# A Nanobody Interface on a GntR Family Regulator

A lone histidine projects from a helix at the binding site, its ring able both to stack against aromatic side chains and to form hydrogen bonds. It belongs to the target, a GntR family transcriptional regulator from Micromonosporaceae, and the binder is a 120-residue nanobody. All structures and binding effects described here are computed rather than measured, and may be mistaken.

Target sequence: MPYEQAEYRRIADGITGQIRSGELKAHEKLPSTAELAEKHHVSLATVNRAFGLLHDRGLVYGKQGKGVFVAEVE

Starting nanobody: QVQLVETGGGLVQAGGSLRLSCAASGNISSIKIMGWFRQAPGKQRELVAAITSGGSTDYADSVKGRFTISRDNTKGSVYLQMNSLKPEDTAVYYCAAADNDDYFYGFEYWGRGTQVTVSS

Folding the sequences together gives this model.
């Protein structure tokens, strides 16, 4: 759906801003996929895609089944 | 540790239905998400459906309207009702689970898989 494609970018951009402002600190665990999906009224897949964009930006890291965490950035 | 065991796979005619079951055992109280993946020969494993402990669901576009995931939190079981099956649904179906519903980096626990074959 076109609106869900736009929503993943908005979610990722919002989190990017929180990381760059220092609101979310390095190694802090991000809100869960379910929490973000409920907050933004989107699917789990849309949130998962937003995490992919954050990963591609180098802003997050994670471990299988353990969550998504803010990366250390320069 | 968590063990996952799938049942209900088999051979079915196109247009038919199957119901897959996955039983979880071990430290199941920590599981936040369960799901079904499938892998056809020569293809990458793909998410089919997922359900959180809170009941939120998601589906691959190719199965929306045909497949329904459900969960029995008291038994630690997840189910996949597959209706209007197509030959393209032929694959090994895997149950998966994780202690966290952030699954971008993958699921932690996996079953051995069950074969679903849809003949035309």
């Amino acid at each position: 759906m076109p609106y869900e494609q736009a929503e993943y970018r908005r979610i990722a951009d919002g989190i990017t801003g929180q990381i760059r402002s220092g609101e979310l600190k390095a190694h802090e665990k991000l809100p869960s996929t379910a929490e973000l999906a409920e907050k933004h009224h989107v699917s789990l897949a849309t949130v998962n895609r937003a995490f992919g964009l954050l990963h591609d930006r180098g802003l997050v890291y994670g471990k299988q089944g353990k969550g998504v965490f803010v990366a250390e950035v320069e | 540790q968590v063990q996952l065991v799938e049942t209900g796979g088999g051979l079915v005619q196109a247009g038919g239905s199957l119901r897959l079951s996955c039983a979880a055992s071990g430290n199941i109280s920590s599981i936040k998400i369960m799901g079904w993946f499938r892998q056809a020969p020569g293809k990458q494993r793909e998410l089919v459906a997922a359900i959180t402990s809170g009941g939120s669901t998601d589906y691959a576009d190719s199965v929306k309207g045909r497949f329904t995931i459900s969960r029995d939190n008291t038994k630690g079981s997840v189910y996949l009702q597959m209706n209007s099956l197509k030959p393209e649904d032929t694959a090994v179906y895997y149950c998966a689970a994780a202690d966290n519903d952030d699954y971008f980096y993958g699921f932690e626990y996996w079953g051995r898989g069950t074969q679903v074959t849809v003949s035309s």

Residues are numbered sequentially along each chain, without an antibody numbering scheme. The histidine is H55, on the same target helix as L44, A45, N48, F51 and G52. Nearby lie K29, the S32–A34 segment, and two strands joined by a turn at Q64 and G65. The nanobody's CDR3 makes most of the starting contacts, while CDR2 rests against the target's L44 and A45. Each design is built on, and compared with, the best one so far, called the parent.

## CDR3 between the target's K29 and H55

With T57->N + N100->Q, binding to the target probably persists about unchanged. Binder position 57, in CDR2, only grazes the target's L44 as either residue. In CDR3, Q100 keeps the backbone hydrogen bond to the target's G65 and extends its packing from K66 to G65 and G67. The added contact brings no evident benefit, and the parent is retained.

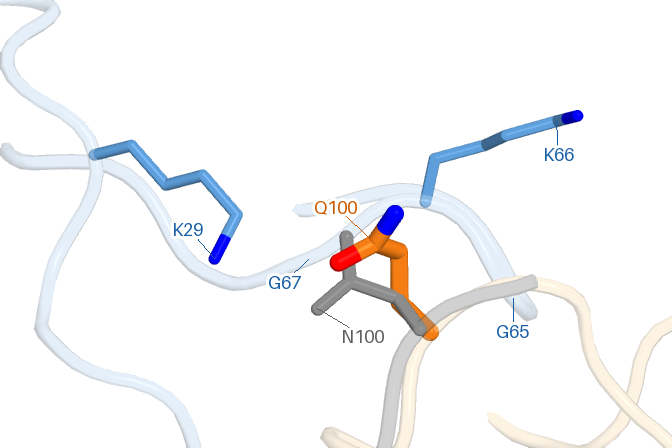
N100->Q beside the target's K29, G65, K66 and G67, with the old side chain in gray, the new one in orange and target residues in blue. Here and below, any dashes link polar atoms that lie close in one sampled model; only those that persist from model to model count as bonds in the text.

The D102->L design is predicted to underperform the parent by a wide margin. The binder's D102 forms a salt bridge with the target's K29, hydrogen-bonds to the side chain and backbone of T33, and packs against S32, G67 and V68. Leucine is similar in size but has no charge or polar side-chain atoms, which probably explains why no reliable complex emerges. The aspartate stays.

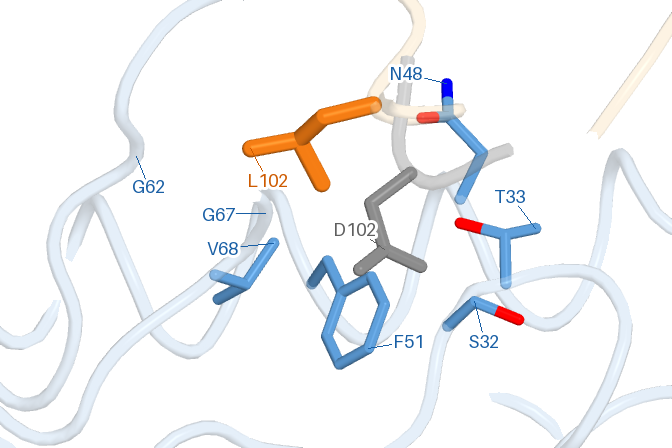
D102->L among the target's S32, T33, N48, F51, G62, G67 and V68.

The I33->R + Y103->L change is expected to hurt binding severely and is discarded. The binder's I33, in CDR1, has no persistent contact with the target, whereas its Y103 lies against the target's N48. The variant cannot be placed with confidence, and either the lost aromatic ring or the new bulky charge could be responsible.

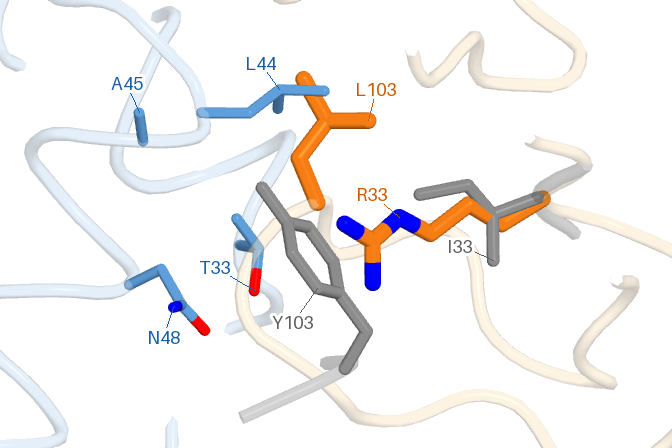
Y103->L and I33->R, laid onto the parent's pose, with the target's T33, L44, A45 and N48.

## The helical face and the strands beside it

D58->T + F104->Y is thought to leave the nanobody far better able to bind, and this design becomes the parent. In CDR2, D58 packs against the target's L44 and A45 and hydrogen-bonds to the A45 backbone, while T58 merely brushes both. Y104, like the phenylalanine before it, covers the target's N48, F51, G52 and H55 and bonds to N48 through its backbone. The binder's D101 and F107 lose backbone hydrogen bonds, so the contacts do not explain the gain. Removing a charge beside a nonpolar patch may help, but neither mutation is isolated.

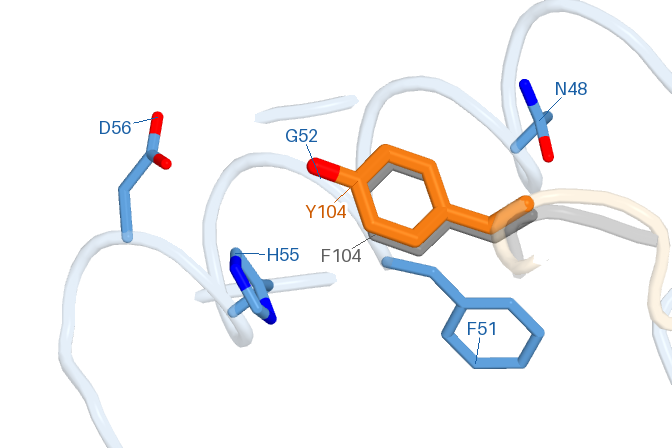
F104->Y beside the target's N48, F51, G52, H55 and D56.

In the modelled complex, T52->S + N100->D reduces affinity sharply and is not kept. Without its methyl group, binder position 52 loses its packing on the target's L44. D100 gains a backbone hydrogen bond to the target's G65 and a salt bridge with K29, but the binder's D102 loses its own bridge to that lysine. Competition between the aspartates and the weaker CDR2 contact are both plausible causes.

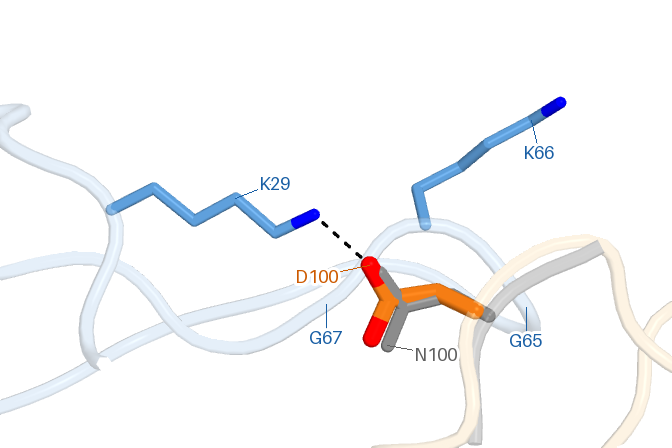
N100->D near the target's K29, G65, K66 and G67.

For Y103->L + F107->S, binding probably deteriorates greatly, so the parent stands. The binder's Y103 rests on the target's N48, while F107 hardly reaches Q64, and the variant has no dependable bound arrangement. Leucine at 103 has now accompanied large predicted losses with different partners, which casts suspicion on it without isolating it.

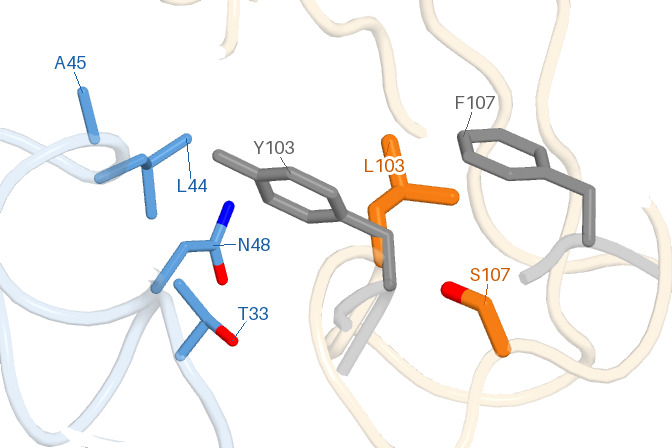
Y103->L and F107->S, with the target's T33, L44, A45 and N48.

The N100->S design is predicted to outperform the parent and replaces it. The parent's N100 only packs against the target's K66. S100 keeps that contact and restores the backbone hydrogen bond to G65, while the binder's D99 gains a salt bridge with K66 and E108 packs against the same lysine. Serine may let the loop settle against the turn, although the backbone bond is no guarantee, since the D100 design has it too.

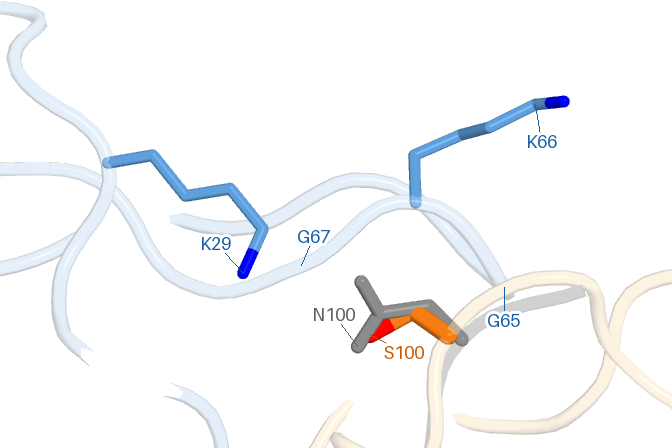
N100->S near the target's K29, G65, K66 and G67.

The S56->V + Y105->L change is computed to hurt binding badly and is dropped. The binder's S56, in CDR2, touches the target's L44. Its Y105 spans helix and strands, hydrogen-bonding to the target's H55 and the V60 backbone while packing against H55, Y61, G62 and V68. Leucine offers neither the flat ring nor the hydroxyl, a likely reason that no reliable complex forms, though valine may contribute.

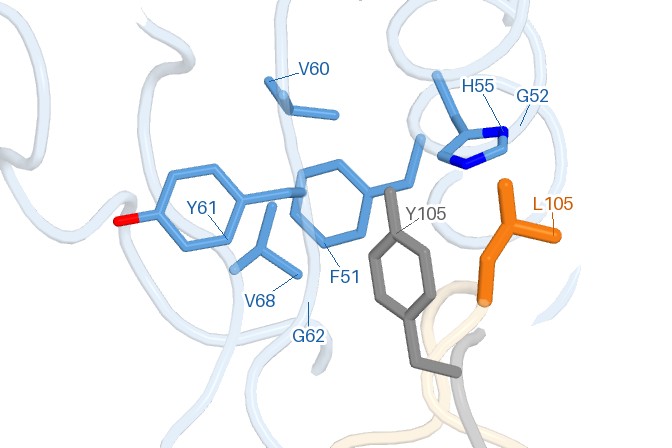
Y105->L among the target's F51, G52, H55, V60, Y61, G62 and V68.

S56->G + Y105->N is thought to leave the nanobody much less able to bind and is also set aside. Glycine removes the side chain that meets the target's L44. Asparagine can form hydrogen bonds, but is probably too short to fill the tyrosine's place between the target's H55 and strands. The placement is again uncertain, and because both Y105 replacements come with a mutation at 56, the tyrosine's importance remains an inference.

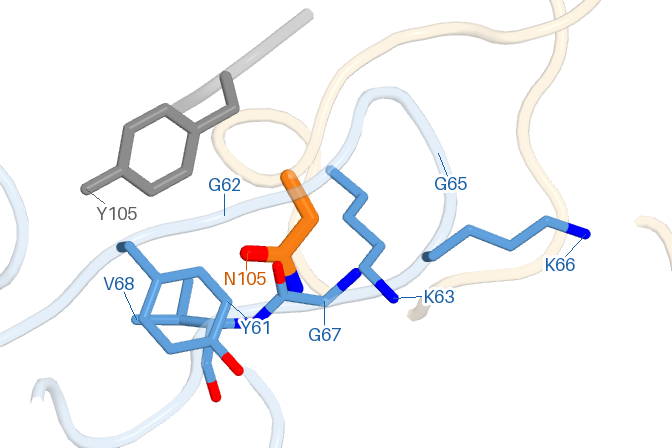
Y105->N, laid onto the parent's pose, with the target's Y61, G62, K63, G65, K66, G67 and V68.

## CDR3 around the target's N48

In the modelled complex, S100->N + Y103->F strongly reduces affinity, leaving the parent in place. The return to asparagine costs the backbone hydrogen bond to the target's G65. F103 keeps the tyrosine's contact with the target's N48 and adds L44. Elsewhere, the binder's D102 loses a hydrogen bond that it makes in the parent to the target's V68 backbone, and E108 stops packing against K66.

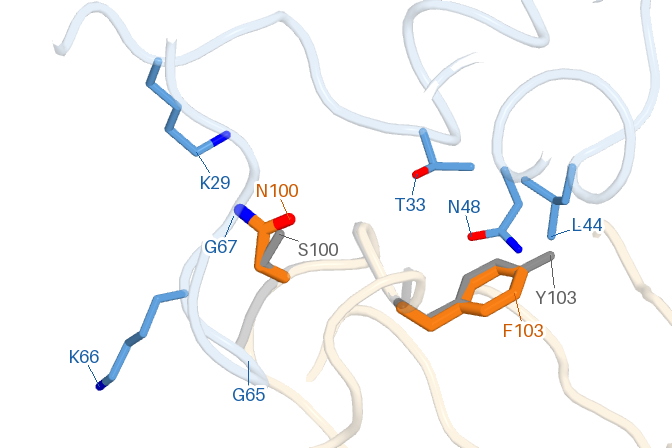
S100->N and Y103->F with the target's K29, T33, L44, N48, G65, K66 and G67.

With Y103->F alone, binding probably deteriorates greatly as well, and the tyrosine is kept. F103 again touches the target's L44 as well as N48, and the same contacts of the binder's D102 and E108 disappear. Removing the hydroxyl is therefore enough for a large predicted loss. That group shows no hydrogen bond to the target, so it may instead orient the ring or support the shape of CDR3.

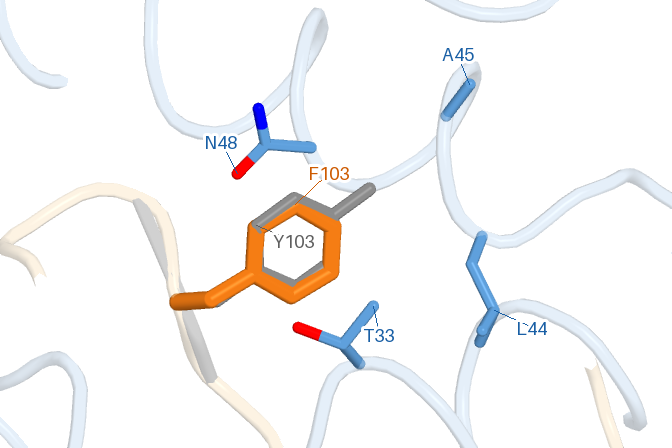
Y103->F beside the target's T33, L44, A45 and N48.

The D102->Q + Y103->S design is predicted to fall far short of the parent and is abandoned. Glutamine is polar, but it is longer than aspartate and cannot form the salt bridge with the target's K29. Serine retains a hydroxyl but lacks the ring that rests on the target's N48. No trustworthy complex results, and either mutation could account for this.

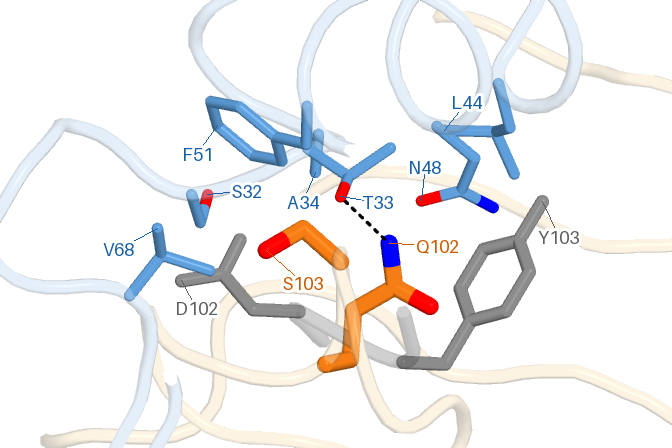
D102->Q and Y103->S among the target's S32, T33, A34, L44, N48, F51 and V68.

## The target's A34, L44 and G65

The S56->M + F107->L change is expected to help binding, and the design becomes the parent. Where the binder's S56 touches only the target's L44, M56 reaches A34 too. Position 107 skims the target's Q64 and G65 as either residue. The binder's D99 loses its salt bridge with K66, and D102 its bond to the V68 backbone. A flexible, nonpolar side chain spanning A34 and L44 is a plausible source of the gain, but L107 may share the credit.

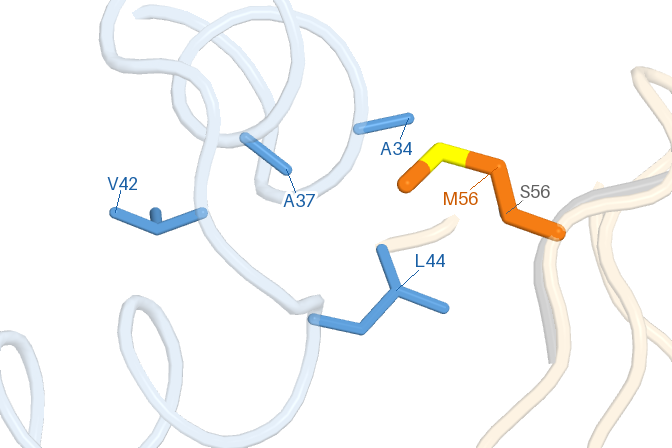
S56->M beside the target's A34, A37, V42 and L44.

D101->E + Y103->T is thought to leave the nanobody far less able to bind and is not carried forward. The binder's D101 hydrogen-bonds to the target's S32 and the backbone of T33 and A34. The longer E101 loses S32 and bonds to the other two through its own backbone. T103 trades packing on the target's N48 for a hydrogen bond, while the binder's T52 leaves L44 and A98 leaves G65. These scattered changes suggest a shifted fit that the new bonds do not offset.

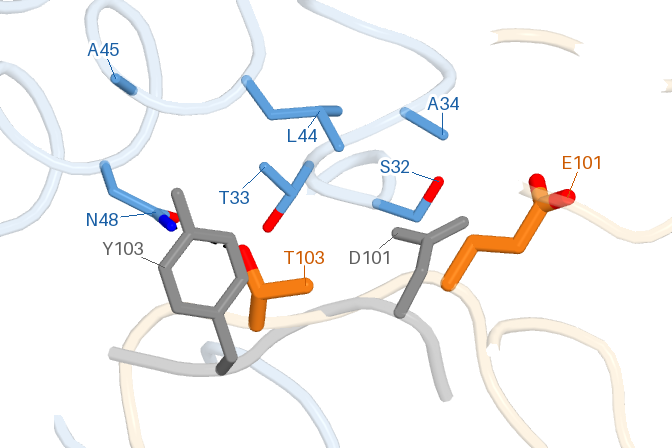
D101->E and Y103->T with the target's S32, T33, A34, L44, A45 and N48.

By prediction, T58->I + G106->E lowers affinity substantially, and the parent remains. The binder's T58 packs against the target's L44, and its G106 makes a backbone hydrogen bond with the target's G65. The variant has no well-defined placement. Isoleucine seems chemically suited to a leucine neighbour, whereas glutamate could crowd the close approach of the backbones, but their effects cannot be separated.

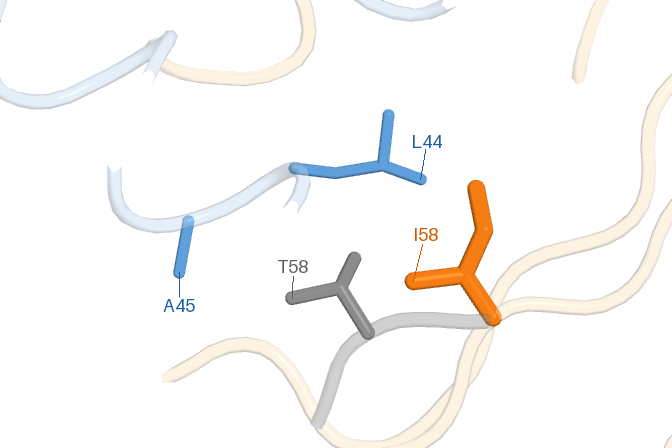
T58->I beside the target's L44 and A45.

For D102->L + Y104->W, binding probably deteriorates severely, and neither mutation is kept. Leucine again removes the carboxylate that engages the target's K29 and T33, while tryptophan enlarges the ring lying over G52 and H55. No convincing complex is obtained. Since D102->L alone has a similar predicted effect in the starting nanobody, this says little about tryptophan.

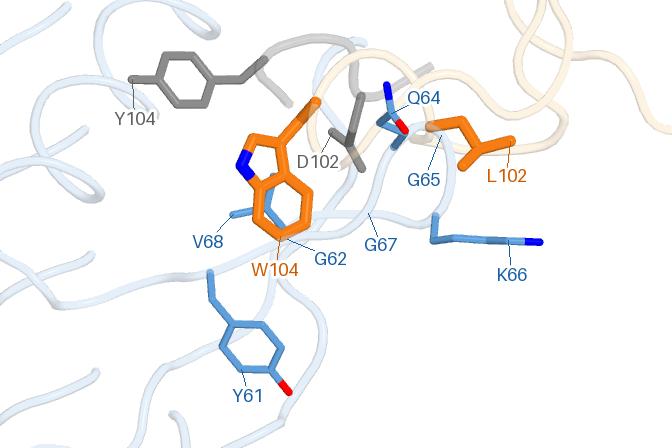
D102->L and Y104->W, laid onto the parent's pose, with the target's Y61, G62, Q64, G65, K66, G67 and V68.

The G106->A design is predicted to underperform the parent greatly and is rejected. Adding a methyl group to the residue whose backbone bonds to the target's G65 is enough to leave the binding arrangement unresolved. The position may have no room for a side chain, or may need backbone angles that favor glycine. Either reading also fits the glutamate design.

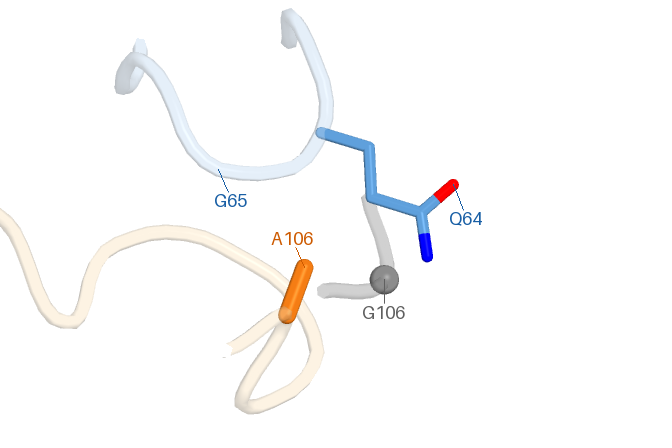
G106->A beside the target's Q64 and G65.

## The interface as a whole

The best design carries S56->M + D58->T + N100->S + F104->Y + F107->L. It is predicted to bind far better than the starting nanobody, with a confidently modelled interface.

Final nanobody: QVQLVETGGGLVQAGGSLRLSCAASGNISSIKIMGWFRQAPGKQRELVAAITSGGMTTYADSVKGRFTISRDNTKGSVYLQMNSLKPEDTAVYYCAAADSDDYYYGLEYWGRGTQVTVSS

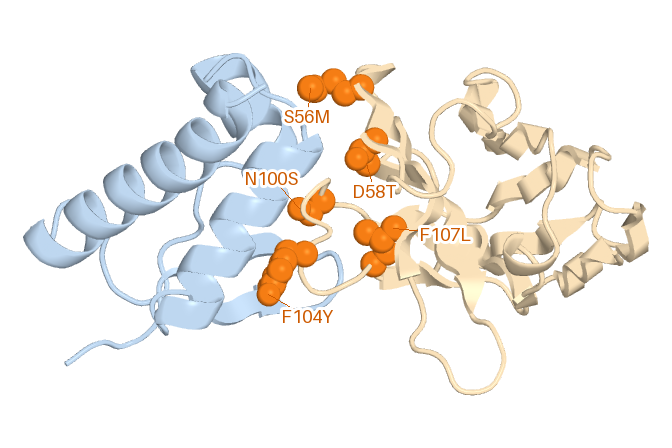
The final complex, with the target in pale blue, the binder in pale orange and side chains that differ from the start as orange spheres.

The predictions favor a CDR3 with short acidic residues at 101 and 102, directed at the target's S32–A34 segment and, for D102, at K29. Three tyrosines follow: Y103 against the target's N48, Y104 over F51, G52 and H55, and Y105 between H55 and the strands. The binder's S100 and G106 meet the target's G65 backbone to backbone, and E108 pairs with K66. In CDR2, the favored combination is uncharged, with T52, M56 and T58 around the target's L44 and the methionine extending to A34.

The clearest changes to avoid, each predicted to be costly alone, are leucine at binder position 102, loss of the hydroxyl at 103 and even a methyl side chain at 106. Paired mutations also argue, less firmly, against replacing Y105, lengthening D101 or placing another acid at 100. Extra contacts do not reliably improve predicted binding to this target, and the favored designs preserve the acidic and aromatic core of CDR3 while refining the residues around it.